The site on this target, a cupin 2 conserved barrel domain-containing protein from Aureobasidium, poses a mixed chemical problem. Its strands expose aromatic side chains, while a helix and a loop present positive charges, so a binder has to combine close packing with suitable polar partners. The binder here is an antibody Fv.

Target sequence: MAPKSRKEAEAEVRGWGFSHVFTWTDRPNAHYPPHTHAGVTTHLVLKGSLTLTYPDDPDPRKEQCHVGDRFDVDANKCHEVWIGPEGCTYVIGE

Starting design: VH: EVQLVESGGGLVQPGGSLRLSCAASGFTDDQGNVHWVRQAPGKGLEWVAVVYLTSGDTNYADSVKGRFTISADTSKNTAYLQMNSLRAEDTAVYYCSREEKRYAFAMAYWGQGTLVTVSS VL: DIQMTQSPSSLSASVGDRVTITCRASQDIDDDLAWYQQKPGKAPKLLIYSADDLYSGVPSRFSGSRSGTDFTLTISSLQPEDFATYYCQQFDPDYDFGTFGQGTKVEIK

Predicted complex (target, then binder):
Amino acid sequence: MAPKSRKEAEAEVRGWGFSHVFTWTDRPNAHYPPHTHAGVTTHLVLKGSLTLTYPDDPDPRKEQCHVGDRFDVDANKCHEVWIGPEGCTYVIGE
Amino acid sequence: EVQLVESGGGLVQPGGSLRLSCAASGFTDDQGNVHWVRQAPGKGLEWVAVVYLTSGDTNYADSVKGRFTISADTSKNTAYLQMNSLRAEDTAVYYCSREEKRYAFAMAYWGQGTLVTVSS
Amino acid sequence: DIQMTQSPSSLSASVGDRVTITCRASQDIDDDLAWYQQKPGKAPKLLIYSADDLYSGVPSRFSGSRSGTDFTLTISSLQPEDFATYYCQQFDPDYDFGTFGQGTKVEIK
């Protein structure tokens, strides 16, 4: 099965109801330290992988996301992300 | 207001070295990728190098590999291009440029350029 | 290594003309192509990103399109301020660099 194109993935995320939709690519092993966003954000992985954790949760766990996975982050929810060893391309909706 | 300001250009002899700086201001995050692009007099644009701010990774055009080094100091909002073993064909205006996250795969921000002349 | 072949290298046109400039990529680059305008002594300005998306503040007479590896910039009705040199650029994280076309100079007839 051919990977979903960037334009198709962005259209899908717009269909989920997000008004600002864009695609971003991170290099292997990029790291986003614990942070928050004021609004709800969604993420759809197109290529590569990432690992997500919620460090302020009781007993926080790491969740891996691969091509086709979606994860949403609630407004003001603290989260931390590590980009996988092959990098990661993902569509962001906010 | 977003600004990029290049400095460090000048006249240098073949085989010499120069270090260019690109000072950034007005960016609300420091996660964008920083590029150098050059333009020889009367010629087109040539991409030179990139540094990825979140990973520190770099890449270079074949014409400059082994001679140029791009780097960034995020605490100073400044990127650098160390140019060694300069040749006459490196004579150009050097622009720094930066991606904007919401305008993927394009260089939305450009400085005004700094001239490097490599001449005997 | 991706090469961008831009044509024509120059053209002459009158105010009001429709102008079409093309870039061909040597391999598939998806929609990862930008168009820039550059006037003498100035830095380039972004016009189109992602092949067909108009950058903020750019007049609607500019448009981009893609057919396979062929990309087109169109100016629907040329204005006096549009006489400039235009460049396409490929940049895709999967390819590790950005490649420019050689440019198209648009001159007044």
């Amino acid at each position: 099965m051919a990977p979903k194109s960037r334009k198709e993935a962005e259209a899908e995320v717009r269909g989920w109801g997000f008004s600002h939709v864009f695609t971003w690519t991170d290099r292997p092993n990029a790291h986003y330290p614990p942070h928050t966003h004021a609004g709800v954000t969604t993420h759809l992985v197109l290529k590569g992988s990432l690992t997500l954790t919620y460090p302020d949760d009781p007993d926080p766990r790491k969740e891996q996301c691969h091509v086709g996975d979606r994860f949403d982050v609630d407004a003001n929810k603290c989260h931390e992300v590590w980009i996988g060893p092959e990098g990661c391309t993902y569509v962001i909706g906010e | 207001e977003v600004q990029l300001v290049e400095s460090g250009g000048g006249l240098v002899q073949p085989g010499g070295s120069l270090r260019l700086s690109c000072a950034a201001s007005g960016f609300t995050d420091d996660q964008g990728n920083v590029h150098w692009v050059r333009q020889a007099p009367g010629k087109g644009l040539e991409w030179v190098a990139v540094v990825y701010l979140t990973s520190g990774d770099t890449n270079y055009a074949d014409s400059v590999k082994g001679r140029f080094t791009i780097s960034a100091d995020t605490s100073k909002n400044t990127a650098y291009l160390q140019m060694n073993s300069l040749r006459a064909e490196d004579t150009a205006v050097y622009y720094c440029s930066r991606e904007e996250k919401r305008y993927a795969f394009a260089m939305a921000y450009w400085g005004q350029g700094t001239l490097v002349t490599v001449s005997s | 290594d991706i090469q961008m072949t831009q044509s024509p290298s120059s053209l002459s046109a009158s105010v009001g003309d429709r102008v079409t400039i093309t870039c061909r990529a040597s391999q598939d680059i998806d929609d990862d192509l930008a168009w820039y305008q550059q006037k003498p002594g100035k830095a380039p300005k972004l016009l189109i990103y992602s092949a067909d998306d108009l950058y903020s503040g750019v007049p609607s007479r500019f448009s981009g399109s893609r057919s396979g590896t062929d990309f087109t910039l169109t100016i629907s009705s040329l204005q006096p301020e549009d006489f400039a040199t235009y460049y396409c650029q490929q940049f895709d994280p999967d390819y590790d660099f950005g490649t420019f076309g050689q440019g198209t100079k648009v001159e007044i007839k």

All structures and changes in binding described here come from computation, not measurement. Binder residues are marked VH or VL and numbered sequentially along each chain, without an antibody numbering scheme; unmarked residues belong to the target.

In the starting model, VL aspartates pair with R6, K7, R27 and K47. The VH loops lie against F22, W24 and Y32 and form salt bridges with R27 and E94. This design is the first running best, and each trial mutates the running best of the moment.

## Trial 1: VH D57S

Carrying VH D57S, the binder is probably weaker than the running best. The aspartate, in CDR-H2, forms a salt bridge with R27, whereas the serine variant cannot be placed reliably on the target. A short, neutral side chain presumably cannot replace that charge pairing.

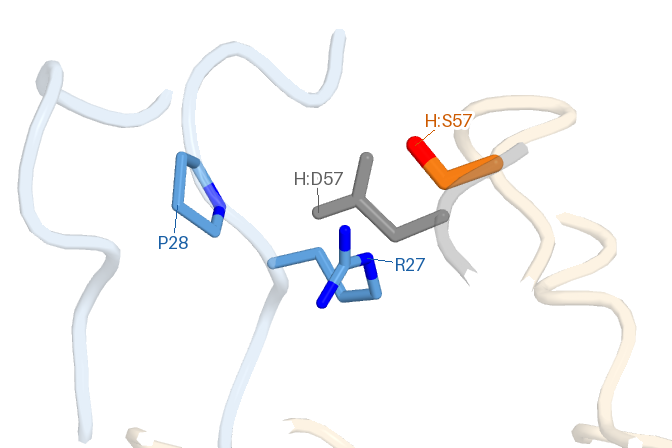
VH D57S near R27 and P28, with the old side chain gray, the new one orange and target residues blue. Dashes in these pictures mark polar contacts in a single prediction; the discussion ignores those that don't recur across predictions.

## Trial 2: VH Q31L

Following VH Q31L, the target is predicted to be bound about as well as by the running best, which is retained. The CDR-H1 glutamine rests against Y32, while leucine finds no lasting partner. Elsewhere, VH T54 gains a backbone hydrogen bond with H31 and VH E99 meets W24, perhaps offsetting the loss.

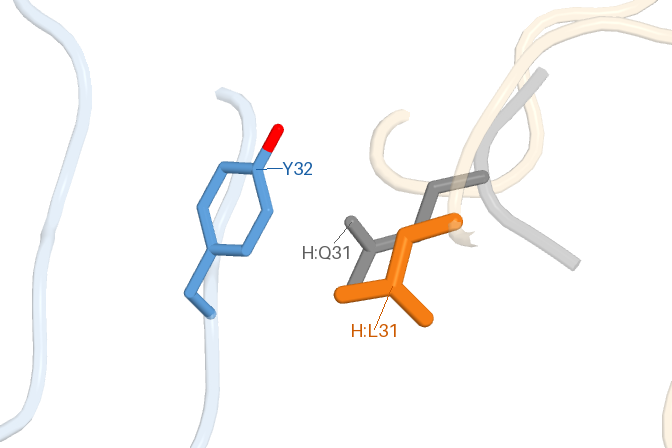
VH Q31L beside Y32.

## Trial 3: VH Y52T

For the VH Y52T variant, predicted affinity falls. The CDR-H2 tyrosine lies against R27, and with threonine the binding geometry is uncertain. An aromatic ring offers arginine a broad surface that a small side chain probably cannot supply.

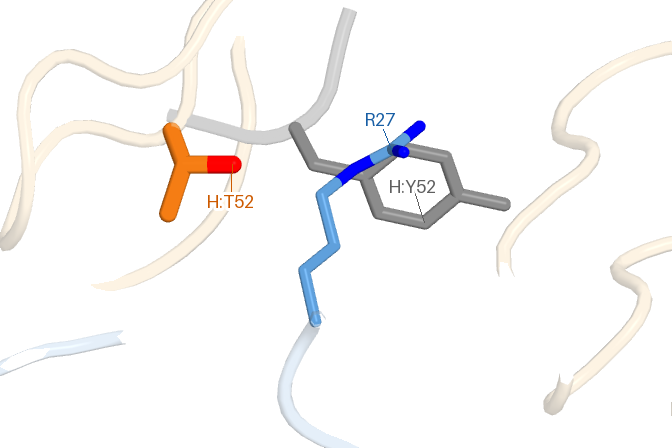
VH Y52T beside R27.

## Trial 4: VH T54R

With VH T54R, the binder is probably much weaker. Threonine sits against Y32, and the arginine variant yields no dependable model of the complex. A long, charged side chain may be hard to accommodate where CDR-H2 approaches the target.

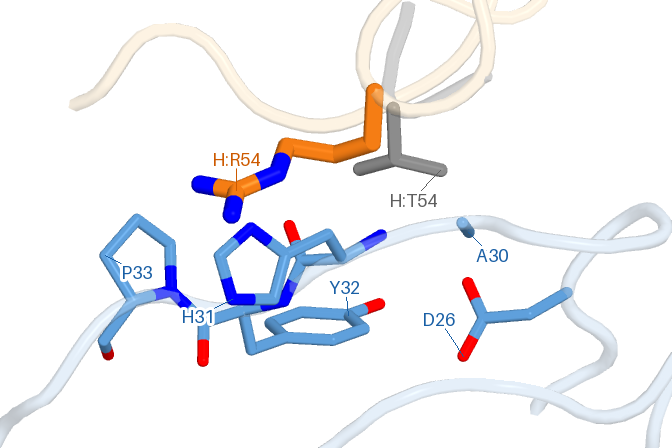
VH T54R, laid onto the earlier design's pose, near D26, A30, H31, Y32 and P33.

## Trial 5: VH A104P

Following VH A104P, the target is expected to be bound far better, and the variant becomes the running best. Alanine in CDR-H3 only grazes T23, whereas proline nestles against F22, T23 and W24. Its compact ring probably fits this stretch of strand while stiffening the binder's loop.

The surroundings shift too. VH T54 gains a backbone-to-backbone hydrogen bond with H31, VH E99 meets W24, and VH K101 hydrogen-bonds to Y32, while VH K101 leaves F22 and VL P93 leaves T25. The first two gains also appear with VH Q31L without net benefit, so they are unlikely to be the whole explanation.

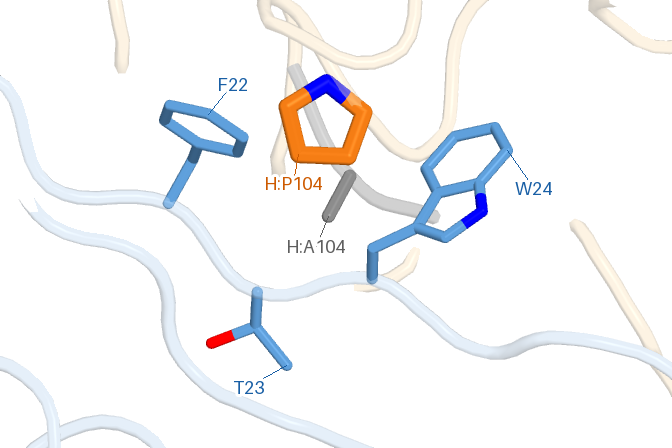
VH A104P beside F22, T23 and W24.

## Trial 6: VL D96F

For the VL D96F variant, predicted affinity drops sharply, and its placement is uncertain. This CDR-L3 aspartate pairs with R27 in the starting model but has no persistent contact in the running best. Direct contacts therefore do not explain the loss, though negative charge near R27 may still matter.

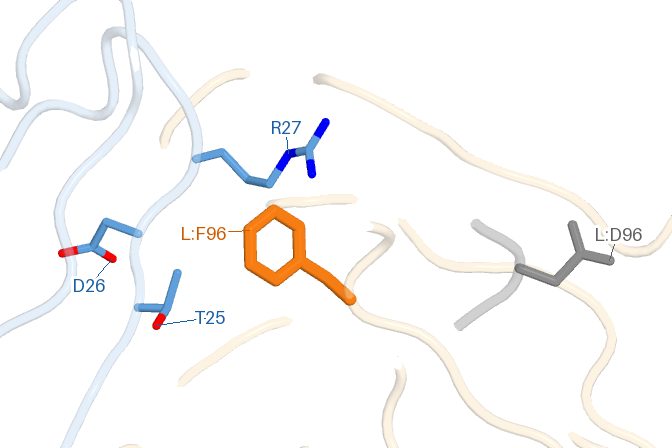
VL D96F, laid onto the earlier design's pose, near T25, D26 and R27.

## Trial 7: VH P104I

Carrying VH P104I, the binder is probably far weaker. Proline's fit against F22, T23 and W24 gives way to an ill-defined complex. Isoleucine is also nonpolar, but it is bulkier and lacks the ring that restrains the backbone.

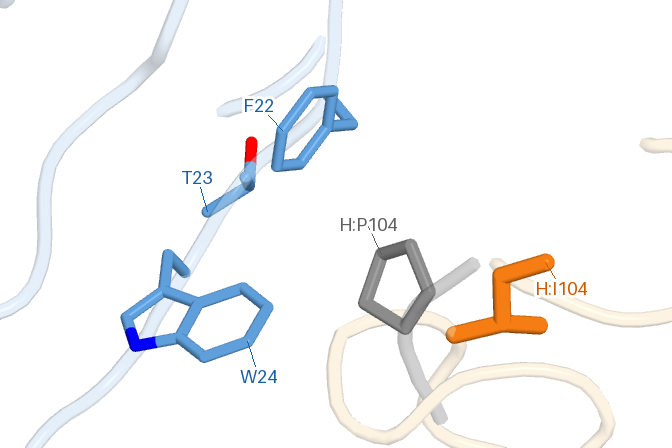
VH P104I beside F22, T23 and W24.

## Trial 8: VH P104L

Following VH P104L, the target is predicted to be bound far worse. Again, no trustworthy arrangement replaces proline's contacts with F22, T23 and W24. Since alanine, isoleucine and leucine all trail proline, shape and rigidity seem to count for more than hydrophobicity alone.

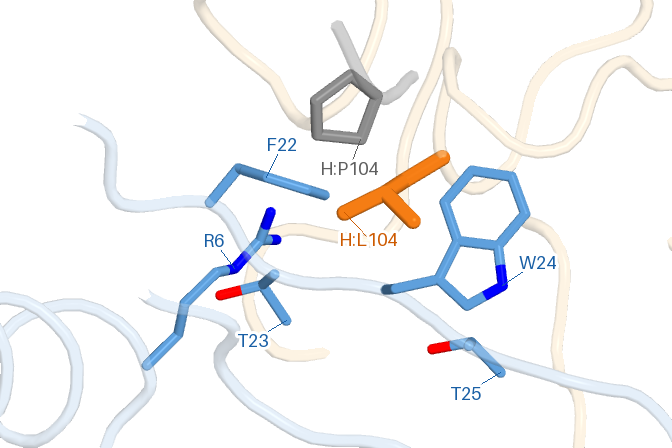
VH P104L near R6, F22, T23, W24 and T25.

## Trial 9: VH K101F

For the VH K101F variant, computed affinity falls. The CDR-H3 lysine lies along W24 and Y90 and hydrogen-bonds to Y32 and Y90. Phenylalanine contacts F22, W24 and I92 but cannot make those bonds, and the salt bridge from VL D31 to R6 also disappears. The new nonpolar packing apparently fails to repay these polar losses.

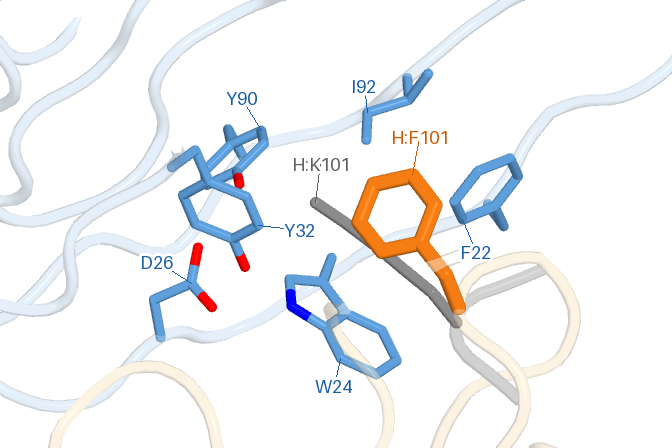
VH K101F near F22, W24, D26, Y32, Y90 and I92.

## Trial 10: VH Q31G

Carrying VH Q31G, the binder is probably stronger, and it becomes the running best. Glutamine by now has no stable contact, and glycine only brushes W24 and Y32, so contacts explain little. Given the neutral result with leucine, the gain may come from removing bulk or freeing the CDR-H1 backbone.

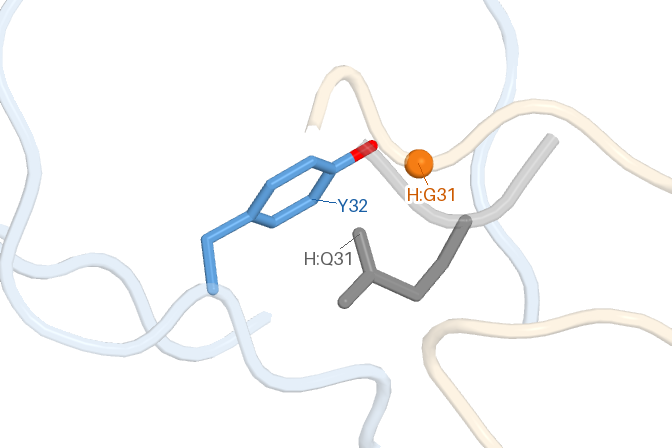
VH Q31G beside Y32.

## Trial 11: VH N33W

Following VH N33W, the target is expected to be bound much worse. The CDR-H1 asparagine makes only glancing contact with W24, and the tryptophan variant has no reliably defined position on the target. There may be too little room for so large a ring system.

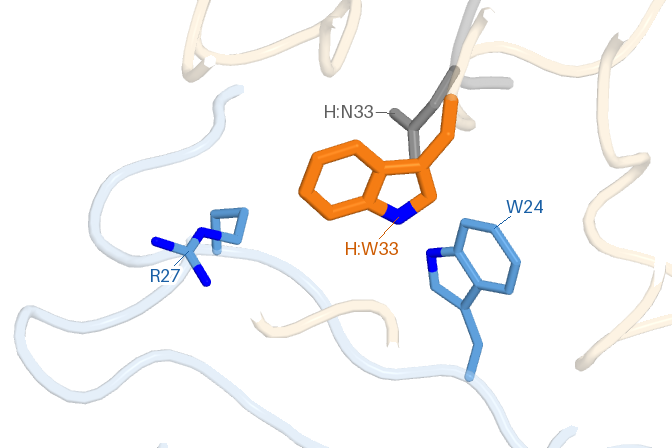
VH N33W near W24 and R27.

## Trial 12: VH R102H

For the VH R102H variant, predicted affinity falls steeply, and the modelled complex is unreliable. The CDR-H3 arginine lies against H20, F22 and E94, with a backbone hydrogen bond to H20 and a salt bridge to E94. Histidine, shorter and mostly uncharged, probably cannot span this surface or pair as well with the glutamate.

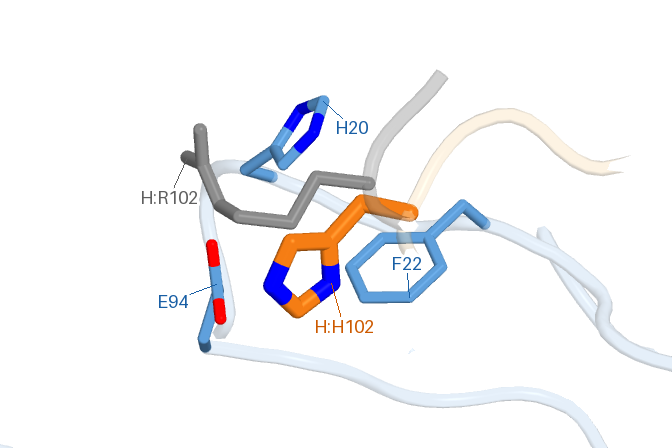
VH R102H, laid onto the earlier design's pose, near H20, F22 and E94.

## Trial 13: VH D29F

With VH D29F, the binder is probably stronger, and the mutation is carried forward. The CDR-H1 aspartate has no regular partner on the target, while phenylalanine lightly touches Y32 and P33. A nonpolar ring may suit these neighbors better than a carboxylate, although such faint contact is only a partial explanation.

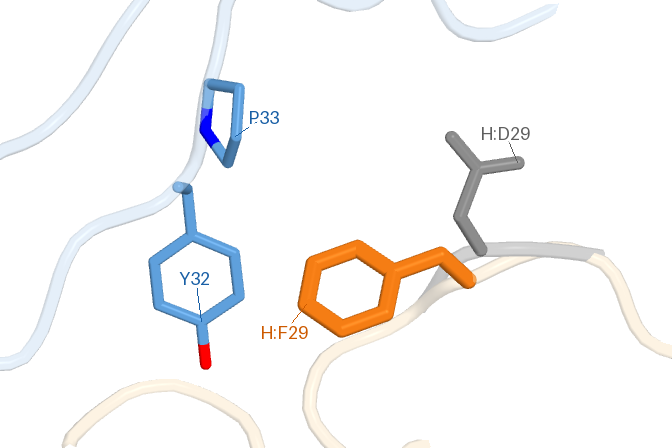
VH D29F near Y32 and P33.

## Trial 14: VH N33W

Following VH N33W, now combined with VH D29F, the target is again predicted to be bound far worse. Where asparagine skims W24, tryptophan presses against W24 and R27, and VH Y52 gains packing with W24 and hydrogen bonds to W24 and D26. However, VH T54 loses contact with A30, VH K101 its packing with Y90, and VH F105 its contact with R6. The bulky ring seems to win local contacts at the expense of the wider fit.

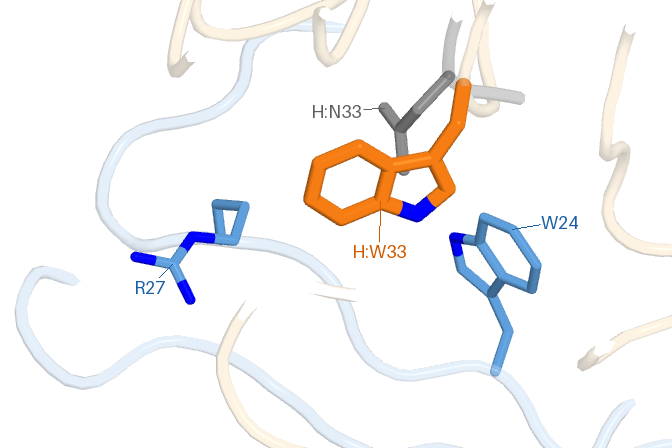
VH N33W beside W24 and R27.

## Trial 15: VH Y52S

For the VH Y52S variant, computed affinity declines. Tyrosine's contact with R27 is lost, and serine establishes none in its place. Threonine and serine both keep a hydroxyl, which suggests that the ring and its reach are what matter.

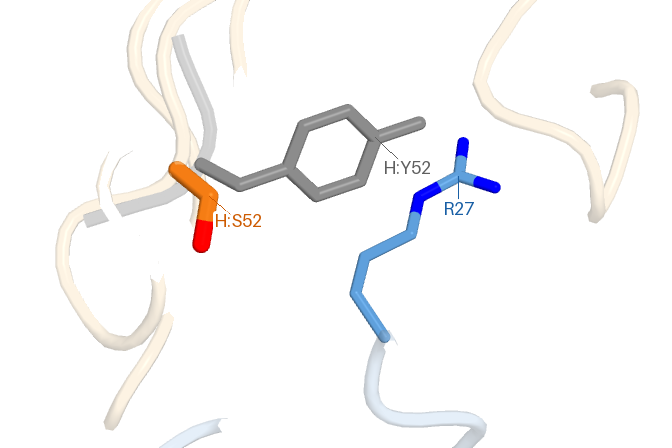
VH Y52S beside R27.

## Trial 16: VH E99N

Carrying VH E99N, the binder is probably weaker. The CDR-H3 glutamate rests against W24, which the shorter asparagine scarcely reaches. Lost packing is a plausible cause, though the mutation also removes a charge.

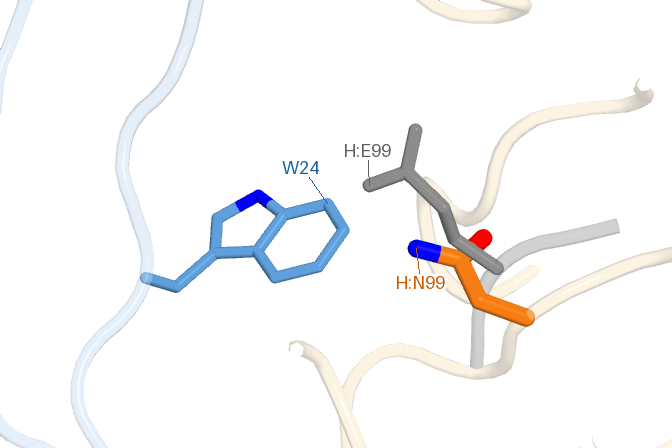
VH E99N beside W24.

## The resulting design

The overall best design combines VH A104P, VH Q31G and VH D29F. It is predicted to bind far better than the starting design, and its interface is modelled with confidence.

Final design: VH: EVQLVESGGGLVQPGGSLRLSCAASGFTFDGGNVHWVRQAPGKGLEWVAVVYLTSGDTNYADSVKGRFTISADTSKNTAYLQMNSLRAEDTAVYYCSREEKRYPFAMAYWGQGTLVTVSS VL: DIQMTQSPSSLSASVGDRVTITCRASQDIDDDLAWYQQKPGKAPKLLIYSADDLYSGVPSRFSGSRSGTDFTLTISSLQPEDFATYYCQQFDPDYDFGTFGQGTKVEIK

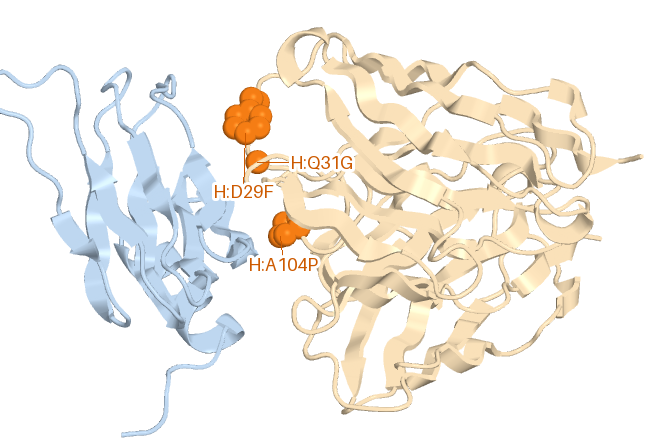
The final complex, with the target pale blue, the binder pale orange and side chains that differ from the start as orange spheres.

## What the target asks of a binder

The predictions favor a CDR-H3 fitted closely to the strand from H20 to W24. They call for proline at VH 104, a long cationic side chain at VH 102 to reach E94, lysine at VH 101 to hydrogen-bond with Y32 and Y90, and glutamate at VH 99 against W24. In CDR-H2, they favor an aromatic ring at VH 52 and an acid at VH 57 around R27, with compact threonine at VH 54 beside A30, H31 and Y32.

In CDR-H1, glycine at VH 31 and phenylalanine at VH 29 are preferred, although neither makes a firm contact. VL D31, VL D32 and VL D52 pair with R6 and K7 in the final model, but their contribution is untested.

The computed losses argue against bulky replacements at VH 33, VH 54 and VH 104, against shortening the side chains that meet R27, W24 and E94, and against putting phenylalanine in place of VH K101 or VL D96.